Changing a minibinder against a DUF177 domain-containing protein

The target is a DUF177 domain-containing protein from a Verrucomicrobiota bacterium.

Target sequence: MKIQVNQIPPEGAAFEGKEKKDILELNEPGIRPVDTLSYDLFAQLDNQSLLVRGSLSLTVELDCVSCLRPFLYPLVVRDFTVQAPVGPNDNVDLTEFMREDIVLALPAHPRCDWDESRVCPGPKIVKTEDVPAPPNAWAALDELNLRKNN

Starting binder sequence: NIYFIIKRIKRRFKKVVLKFRRYKRKKGGKVRKILRRIWYRLERELKKLEKNMPPEQREAIEKMLQEAEEIFFQ

Backbone model:
């Protein structure tokens, strides 16, 4: 999905629509988009950057981690936010940003009983190999909140 | 606001790591490739903020990112 900057008035513009699921490039075992990607966005120009905010939604077929059966999941990104420089042809392509936020919205442990109206026939206990100690990277990320003088 | 930007970056890094643990075993998977791309984008954003940080904090962040890359993207 591309936004032409010359179509954006000073007060900003709304962009609502659907994209083909194929632009996500997310068709692999255990993750199968089954419908179009819907978007409801608002775009504003700020100097030489485009600020985009809004929501994305997509129905995906996922494999349950417990019973291994496929199930449909309504994937929603409510806080889609992009600040990107305007490209050389006065457009901004949102496709990769949309793909990223959809991937980040995937459940880490998808279960077919996610909406509580369904009964999963598999085990209720998810066994992890270990409770891992936080990696050094996670500890360092927590420190990013500590510096007041930035 | 730099505080808000850092909070967003931190949240997204944590999400990447959690998803990466879930999907690290899928050979050649598109999710793993996208997670690596997100990681490098967040790293680039964080490096832009480093220009406004004391040198010792910048060094600590750069060492952190190198260590994380070795652990998660081998």
């Amino acid at each position: 999905m591309k936004i032409q900057v010359n179509q954006i008035p000073p007060e900003g513009a709304a962009f609502e629509g659907k994209e083909k699921k194929d632009i996500l490039e997310l068709n692999e075992p255990g993750i199968r988009p089954v419908d179009t990607l819907s978007y409801d966005l608002f775009a504003q120009l700020d100097n030489q950057s485009l600020l985009v905010r809004g929501s994305l939604s997509l129905t995906v077929e996922l494999d349950c981690v417990s019973c291994l059966r496929p199930f449909l999941y309504p994937l929603v990104v409510r806080d889609f936010t992009v600040q990107a420089p305007v490209g050389p042809n006065d457009n901004v392509d949102l496709t990769e940003f949309m793909r990223e936020d959809i991937v980040l919205a995937l459940p880490a442990h998808p279960r077919c009983d996610w909406d509580e109206s369904r009964v999963c026939p598999g085990p209720k206990i998810v066994k992890t190999e270990d409770v891992p100690a936080p990696p050094n990277a996670w500890a360092a990320l927590d420190e990013l909140n500590l510096r007041k003088n930035n | 606001n730099i505080y808000f930007i850092i909070k967003r970056i931190k949240r997204r890094f944590k999400k990447v790591v959690l998803k990466f643990r879930r999907y690290k075993r899928k050979k050649g998977g598109k999710v793993r490739k996208i997670l690596r791309r997100i990681w490098y984008r967040l790293e680039r954003e964080l490096k832009k903020l480093e220009k406004n940080m004391p040198p010792e904090q910048r060094e600590a962040i750069e060492k952190m990112l190198q260590e994380a890359e070795e652990i998660f993207f081998q």

All structures and binding effects described here are computed predictions, not laboratory measurements.

1. Q: Is the p.Ile38Val variant predicted to bind the target more strongly? A: No, it appears comparable. In the binder's second helix, Ile38 rests against target Glu100 and Leu104. Valine, one carbon shorter, reaches only Glu100, so a slightly smaller hydrophobic side chain seems adequate here. The starting design remains the best design so far.

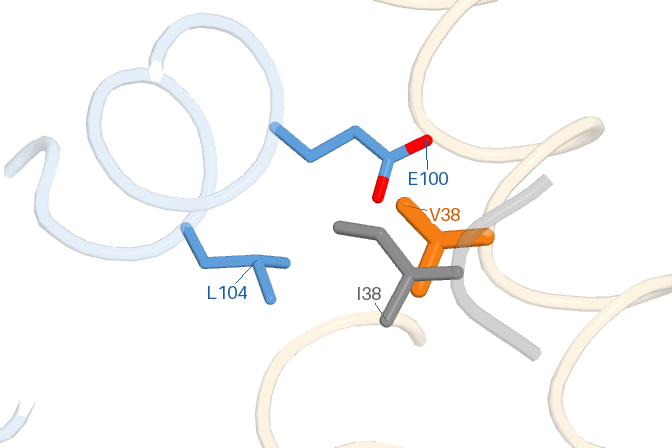
Binder p.Ile38Val beside target Glu100 and Leu104, with the old side chain gray, the new one orange and target residues blue. Only one of the repeated predictions is pictured each time, with dashes for its possible hydrogen bonds; a bond that most other predictions lack is treated as absent in the text.

2. Q: How does predicted affinity respond to p.Lys19Leu? A: It rises. Lys19, in the binder's first helix, lies against target Leu104 and Leu106 and hydrogen-bonds to their backbone. Leucine keeps the packing and adds target Ala108, while binder Lys15 takes over the hydrogen bonds. This nonpolar patch probably suits leucine better, although binder Arg8 and Arg22 lose their bonds to the target backbone. The change is carried forward into the best design so far.

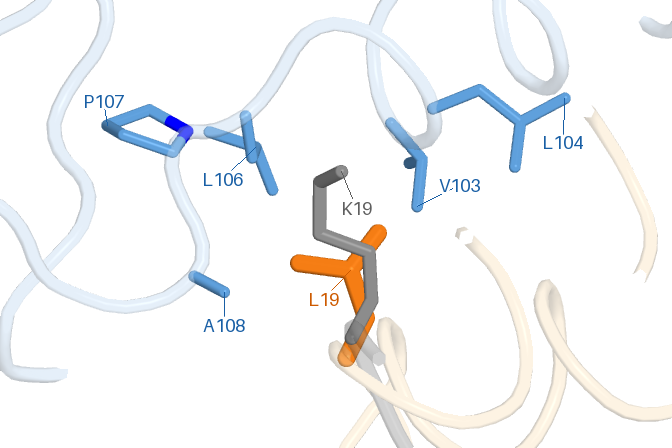
Binder p.Lys19Leu with target Val103, Leu104, Leu106, Pro107 and Ala108.

3. Q: Is predicted binding preserved in the p.Lys30Gln variant? A: Yes, essentially preserved. At this position in the binder's second helix, both residues touch target Glu25 and hydrogen-bond to target Glu28 through their own backbone. That bond needs no particular side chain, which may explain why the charge is dispensable. The change is not kept.

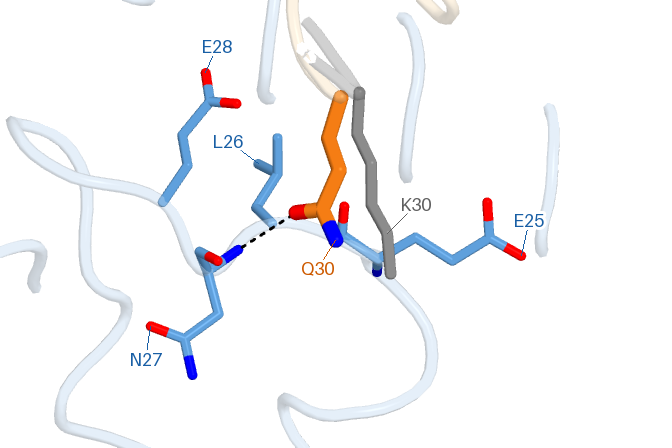
Binder p.Lys30Gln with target Glu25, Leu26, Asn27 and Glu28.

4. Q: Is the p.Ile38Tyr variant predicted to bind more strongly? A: No, it appears to bind far more weakly. Tyrosine still meets target Glu100 and Leu104, and elsewhere binder Arg8 loses a salt bridge to target Asp79. The local contacts do not explain so large a drop. Since valine is tolerated, the bulky ring may fit poorly against the target helix. Ile38 stays.

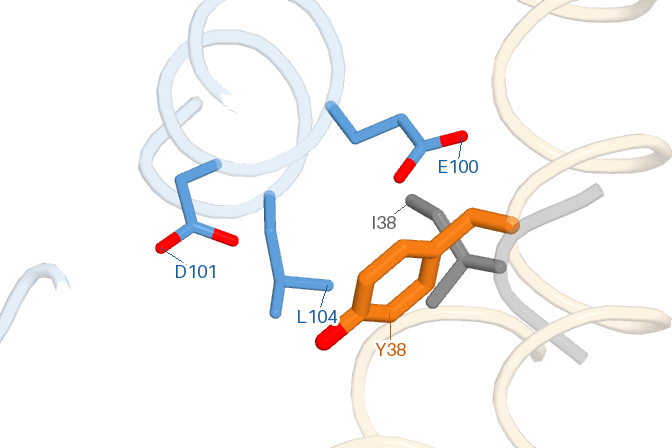
Binder p.Ile38Tyr with target Glu100, Asp101 and Leu104.

5. Q: What happens to predicted affinity with p.Lys14Tyr? A: It holds steady. Lys14, in the binder's first helix, leans on target Trp138 and forms a salt bridge with target Asp142. Tyrosine gives up the bridge but lies against both Trp138 and target Pro134, so ring packing may offset the lost charge pair. Lys14 stays.

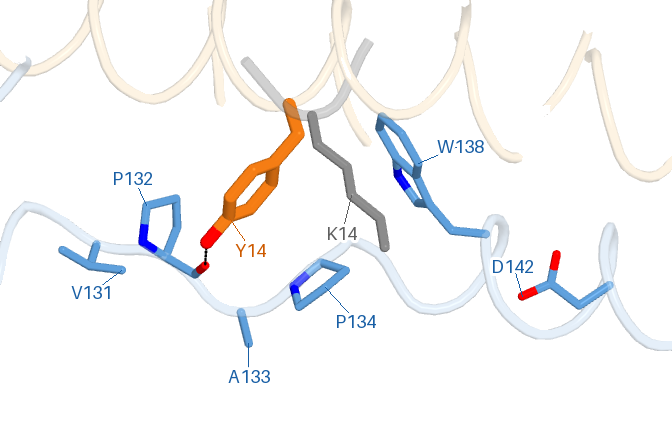
Binder p.Lys14Tyr with target Val131 to Pro134, Trp138 and Asp142.

6. Q: Does the p.Gly28Lys variant retain its predicted binding? A: Yes, essentially. Gly28, in the loop between the binder's first and second helices, has no lasting contact with the target. Lysine only grazes target Glu28, apparently too little for the opposite charges to matter. The change is set aside.

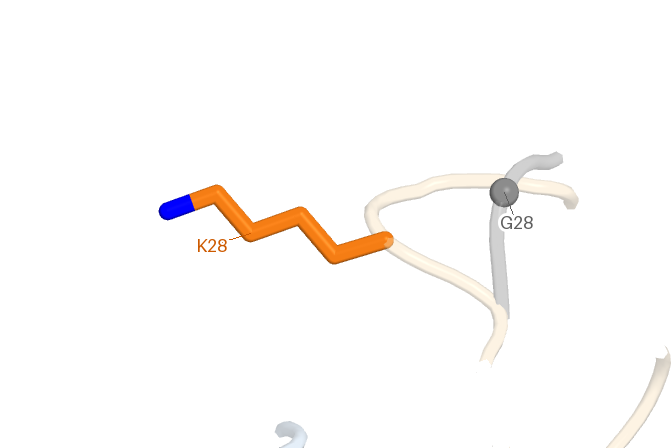
Binder p.Gly28Lys, with no target residue near enough to show.

7. Q: Is the p.Lys26Arg variant expected to bind more strongly? A: No, it appears comparable. From the same binder loop, either residue hydrogen-bonds to the backbone of target Pro29. Both are long, positively charged donors, and they seem interchangeable here. Lys26 stays.

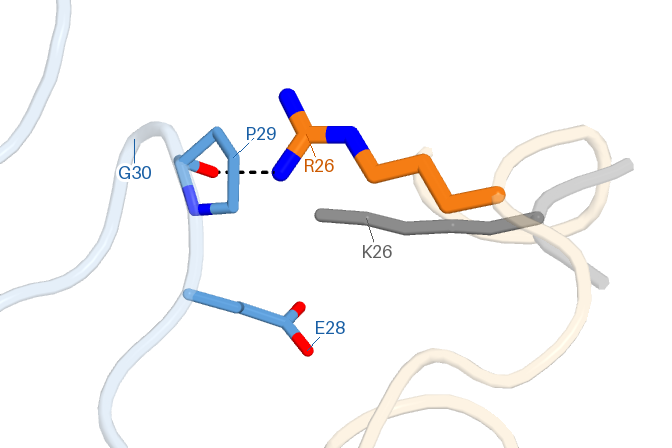
Binder p.Lys26Arg with target Glu28, Pro29 and Gly30.

8. Q: Describe the effect on predicted affinity of combining p.Lys15Phe, p.Lys26Arg, p.Arg37Tyr and p.Ile38Asn. A: It falls sharply. The candidate has no reliably modelled position on the target, so its new contacts are unknown. Phenylalanine cannot supply Lys15's hydrogen bonds to the backbone of target Leu104 and Leu106, tyrosine lacks the charge for Arg37's salt bridge to target Glu96, and asparagine puts a polar group where Ile38 meets Leu104. Any of these could contribute, whereas p.Lys26Arg is harmless alone. None is kept.

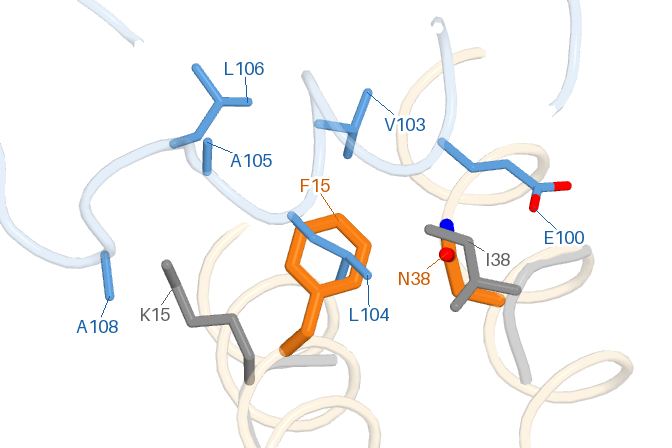
Binder p.Lys15Phe and p.Ile38Asn, overlaid on the earlier design's pose, with target Glu100, Val103 to Leu106 and Ala108.

9. Q: Is predicted binding preserved with p.Arg12Tyr, p.Arg21Gln, p.Arg41Tyr and p.Glu67Asp together? A: No, it is reduced. In the binder's first helix, Tyr12 still touches target Leu104 but lacks arginine's salt bridge to target Asp101, and Gln21 leaves target Pro132 and only brushes Val131. In the second, Tyr41 loses arginine's hold on target Phe97 and Glu100. In the third, Asp67 lacks glutamate's hydrogen bond to the backbone of target Ala137. Removing positive charges opposite an acidic helix is a plausible cause, but no single change can be blamed. All are dropped.

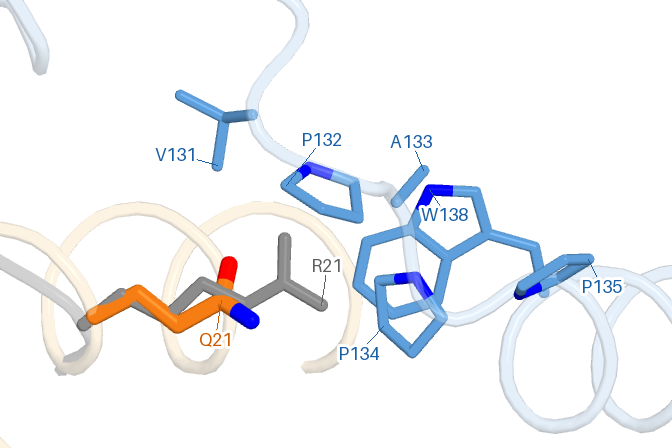
Binder p.Arg21Gln with target Val131 to Pro135 and Trp138.

10. Q: Is the p.Tyr3Arg variant predicted to bind more strongly? A: No, it appears comparable. Tyr3, near the start of the binder's first helix, sits against target Leu146 and Arg147, while arginine finds no stable partner. This contact with the target's tail seems to contribute little. The best design so far is unchanged.

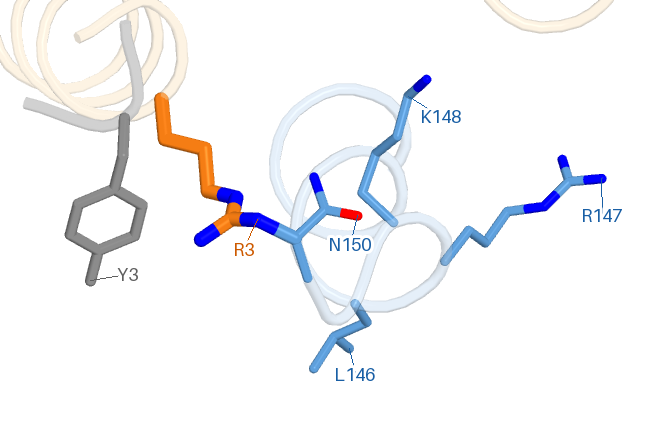
Binder p.Tyr3Arg with target Leu146, Arg147, Lys148 and Asn150.

11. Q: How does predicted affinity respond to p.Phe13Leu, p.Lys15Met, p.Leu18Arg and p.Leu35Gly together? A: It falls steeply. Binder Leu13 makes firmer contact with target Trp138 than phenylalanine does, and Arg18, like the leucine it replaces, only skims the target. Met15 still touches target Leu104 but cannot make lysine's hydrogen bonds. Gly35 loses leucine's contact with target Val103, and glycine also tends to destabilize helices. These last two changes are the likeliest causes, though neither is tested alone. The candidate is discarded.

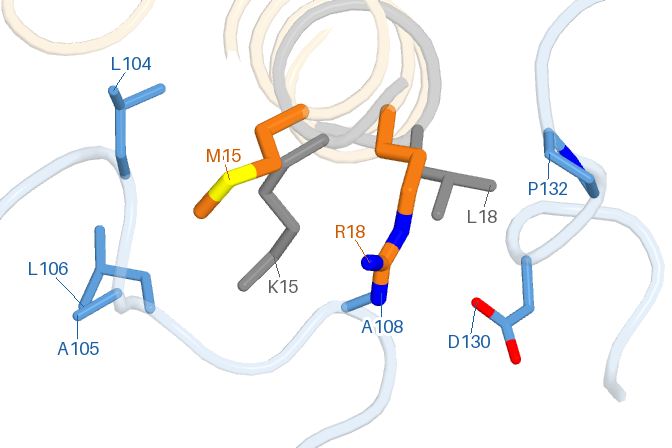
Binder p.Lys15Met and p.Leu18Arg with target Leu104 to Leu106, Ala108, Asp130 and Pro132.

12. Q: Is predicted binding preserved in the p.Tyr23Trp variant? A: Yes, essentially preserved. Tyr23, late in the binder's first helix, rests on target Ile31. The larger tryptophan also reaches target Leu106, but with no clear benefit, suggesting that either aromatic ring covers this hydrophobic spot adequately. Tyr23 stays.

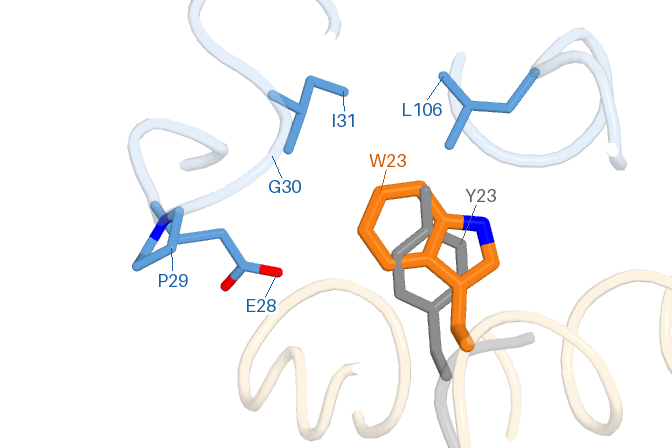
Binder p.Tyr23Trp with target Glu28 to Ile31 and Leu106.

13. Q: Is the variant with p.Arg12Tyr alone predicted to bind more strongly? A: No, it appears to bind much more weakly. Tyrosine keeps the contact with target Leu104 but loses the salt bridge to target Asp101. The binder also shifts, and its Arg8 parts from target Asp79. The Arg12 charge pair probably helps fix the binder's position. The contacts do not explain why candidate 9, which includes this change, suffers less. Arg12 stays.

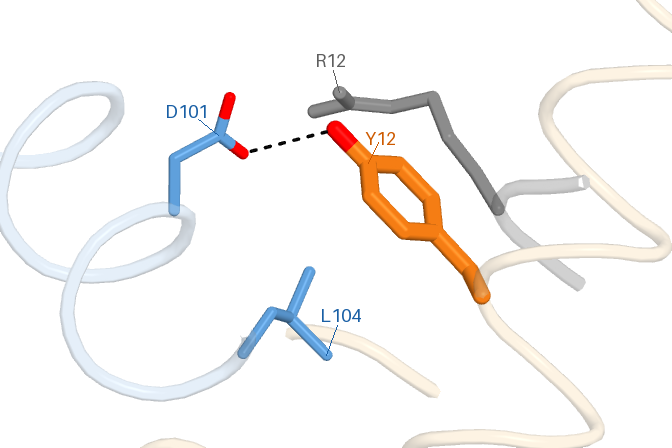
Binder p.Arg12Tyr with target Asp101 and Leu104.

14. Q: What happens to predicted affinity with p.Arg12Phe, p.Lys14Asp, p.Lys15Gln and p.Lys30His combined? A: It falls a long way. Binder Phe12 touches target Leu104 but cannot pair with Asp101. Asp14 loses lysine's contacts with target Trp138 and Asp142, and Gln15 no longer bonds to the backbone of target Leu104 and Leu106. His30 keeps its backbone bond to target Glu28 but leaves Glu25, and the whole binder shifts. The result fits a need for Arg12, although the other changes may share the blame. None is kept.

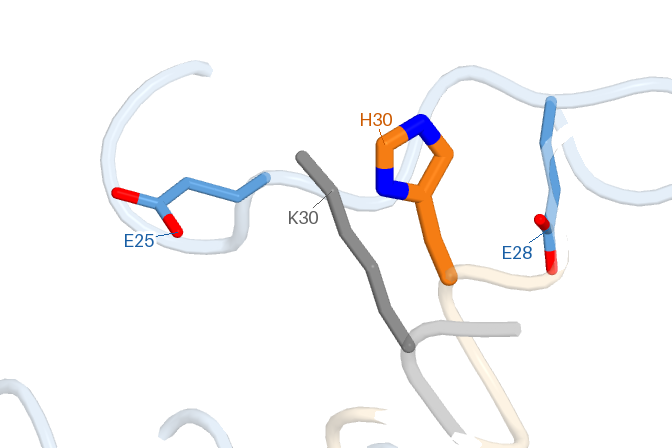
Binder p.Lys30His with target Glu25 and Glu28.

15. Q: Does the p.Ala60Tyr variant retain its predicted binding? A: Yes, essentially. Ala60, in the binder's third helix, hardly reaches target Ala140, whereas tyrosine settles against it. Meanwhile binder Lys10 and Ile71 lose contact with target Leu141 and Pro135, respectively, which may cancel any gain. Ala60 stays.

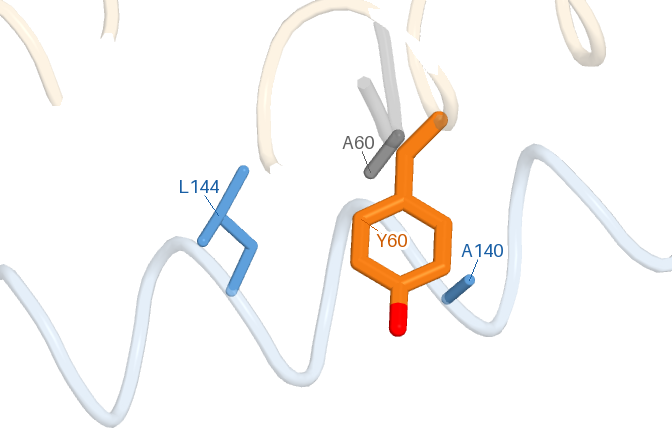
Binder p.Ala60Tyr with target Ala140 and Leu144.

16. Q: Is the variant combining p.Tyr3Arg, p.Ile5Arg, p.Lys30Gln and p.Val31Ile predicted to bind more strongly? A: Yes, it appears to bind more strongly. Neither new arginine holds on to the target, but the binder shifts and its second helix gains contacts. Binder Ile31 keeps valine's backbone bond to target Glu28 and adds packing against target Leu26, Ile31 and Val103. Gln30 moves from target Glu25 to Leu26 and hydrogen-bonds to the backbone of target Asn27. Since p.Tyr3Arg and p.Lys30Gln are each neutral alone, better filling of the hydrophobic patch by isoleucine is an attractive explanation, but it is not tested separately. All four changes are carried forward into the best design so far.

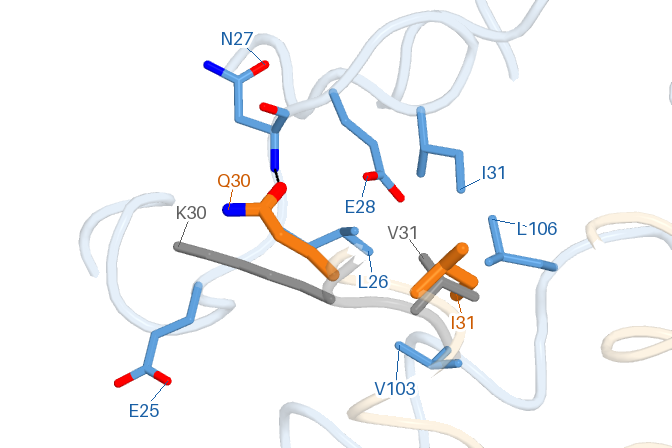
Binder p.Val31Ile and p.Lys30Gln with target Glu25 to Glu28, Ile31, Val103 and Leu106.

17. Q: Describe the effect of p.Leu18Glu on predicted affinity. A: It holds steady. Leu18, in the binder's first helix, now rests on target Ala108, which glutamate only grazes. The binder shifts and its Lys15 loses the hydrogen bond to target Leu104, yet neither this bond nor the Ala108 contact seems essential. Leu18 stays.

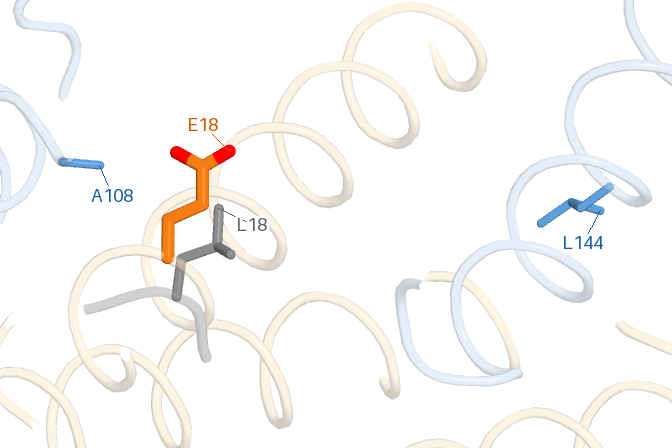
Binder p.Leu18Glu with target Ala108 and Leu144.

18. Q: Is predicted binding preserved in the p.Lys7Asn variant? A: Yes, essentially preserved. Neither residue at this position in the binder's first helix engages the target steadily, which probably explains the tolerance. Nearby, binder Lys14 replaces Lys10 against target Trp138. The change is not kept.

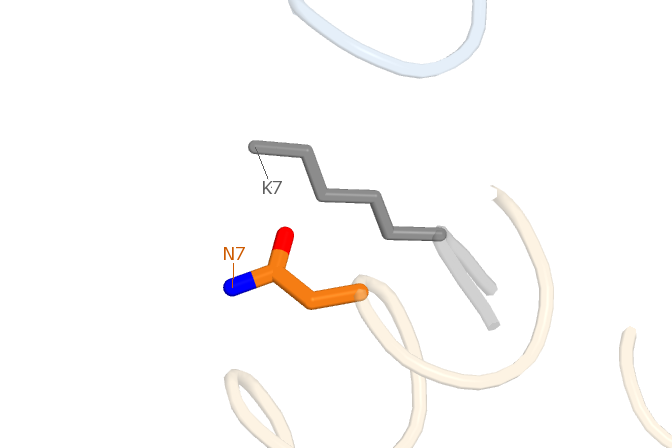
Binder p.Lys7Asn, with no target residue near enough to show.

The best design overall is candidate 16, which carries p.Tyr3Arg, p.Ile5Arg, p.Lys19Leu, p.Lys30Gln and p.Val31Ile. It is predicted to bind far better than the starting design, and its interface is modelled with confidence.

Final binder sequence: NIRFRIKRIKRRFKKVVLLFRRYKRKKGGQIRKILRRIWYRLERELKKLEKNMPPEQREAIEKMLQEAEEIFFQ

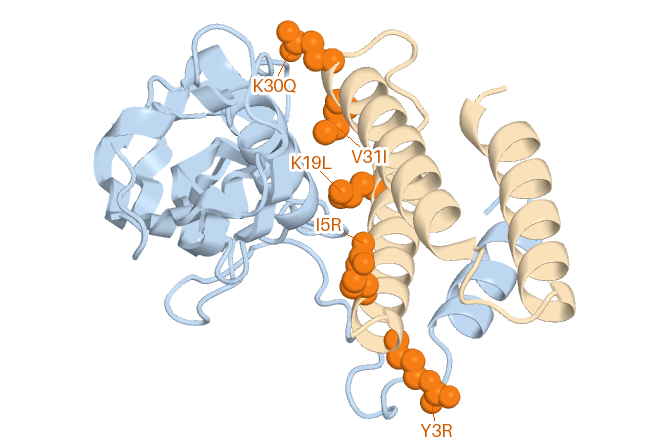
The whole final complex, with the target pale blue, the binder pale orange and side chains that differ from the start as orange spheres.

The predictions favor a binder that covers the hydrophobic surface formed by target Leu26, Ile31, Val103, Leu104 and Leu106. Aliphatic side chains suit this job: leucine at binder position 19, isoleucine at 31 and 34, and isoleucine or valine at 38. Tyrosine or tryptophan serves at 23. The case for Leu19 rests on a single change, while Ile31 is supported only as part of a group.

Around that surface, the predictions favor positive charges and hydrogen-bond donors. Binder Arg12 pairs with target Asp101 and has the clearest support. Binder Arg41 pairs with target Glu96 and Glu100, and Lys15 bonds to the backbone of target Leu104 and Leu106, though both are replaced only alongside other changes. Lysine or arginine at binder position 26 reaches the backbone of target Pro29. Binder Lys10, Phe13 and Met64 surround target Trp138.

The clearest things to avoid are tyrosine at binder position 38 and an aromatic ring in place of Arg12. Replacing Lys15 or putting glycine at 35 also calls for caution. The substitutions tried singly at binder positions 3, 7, 14, 18, 28 and 60 make little predicted difference, so extra contacts at the edges seem to matter less than a well-fitted hydrophobic center with its neighboring charge pairs intact.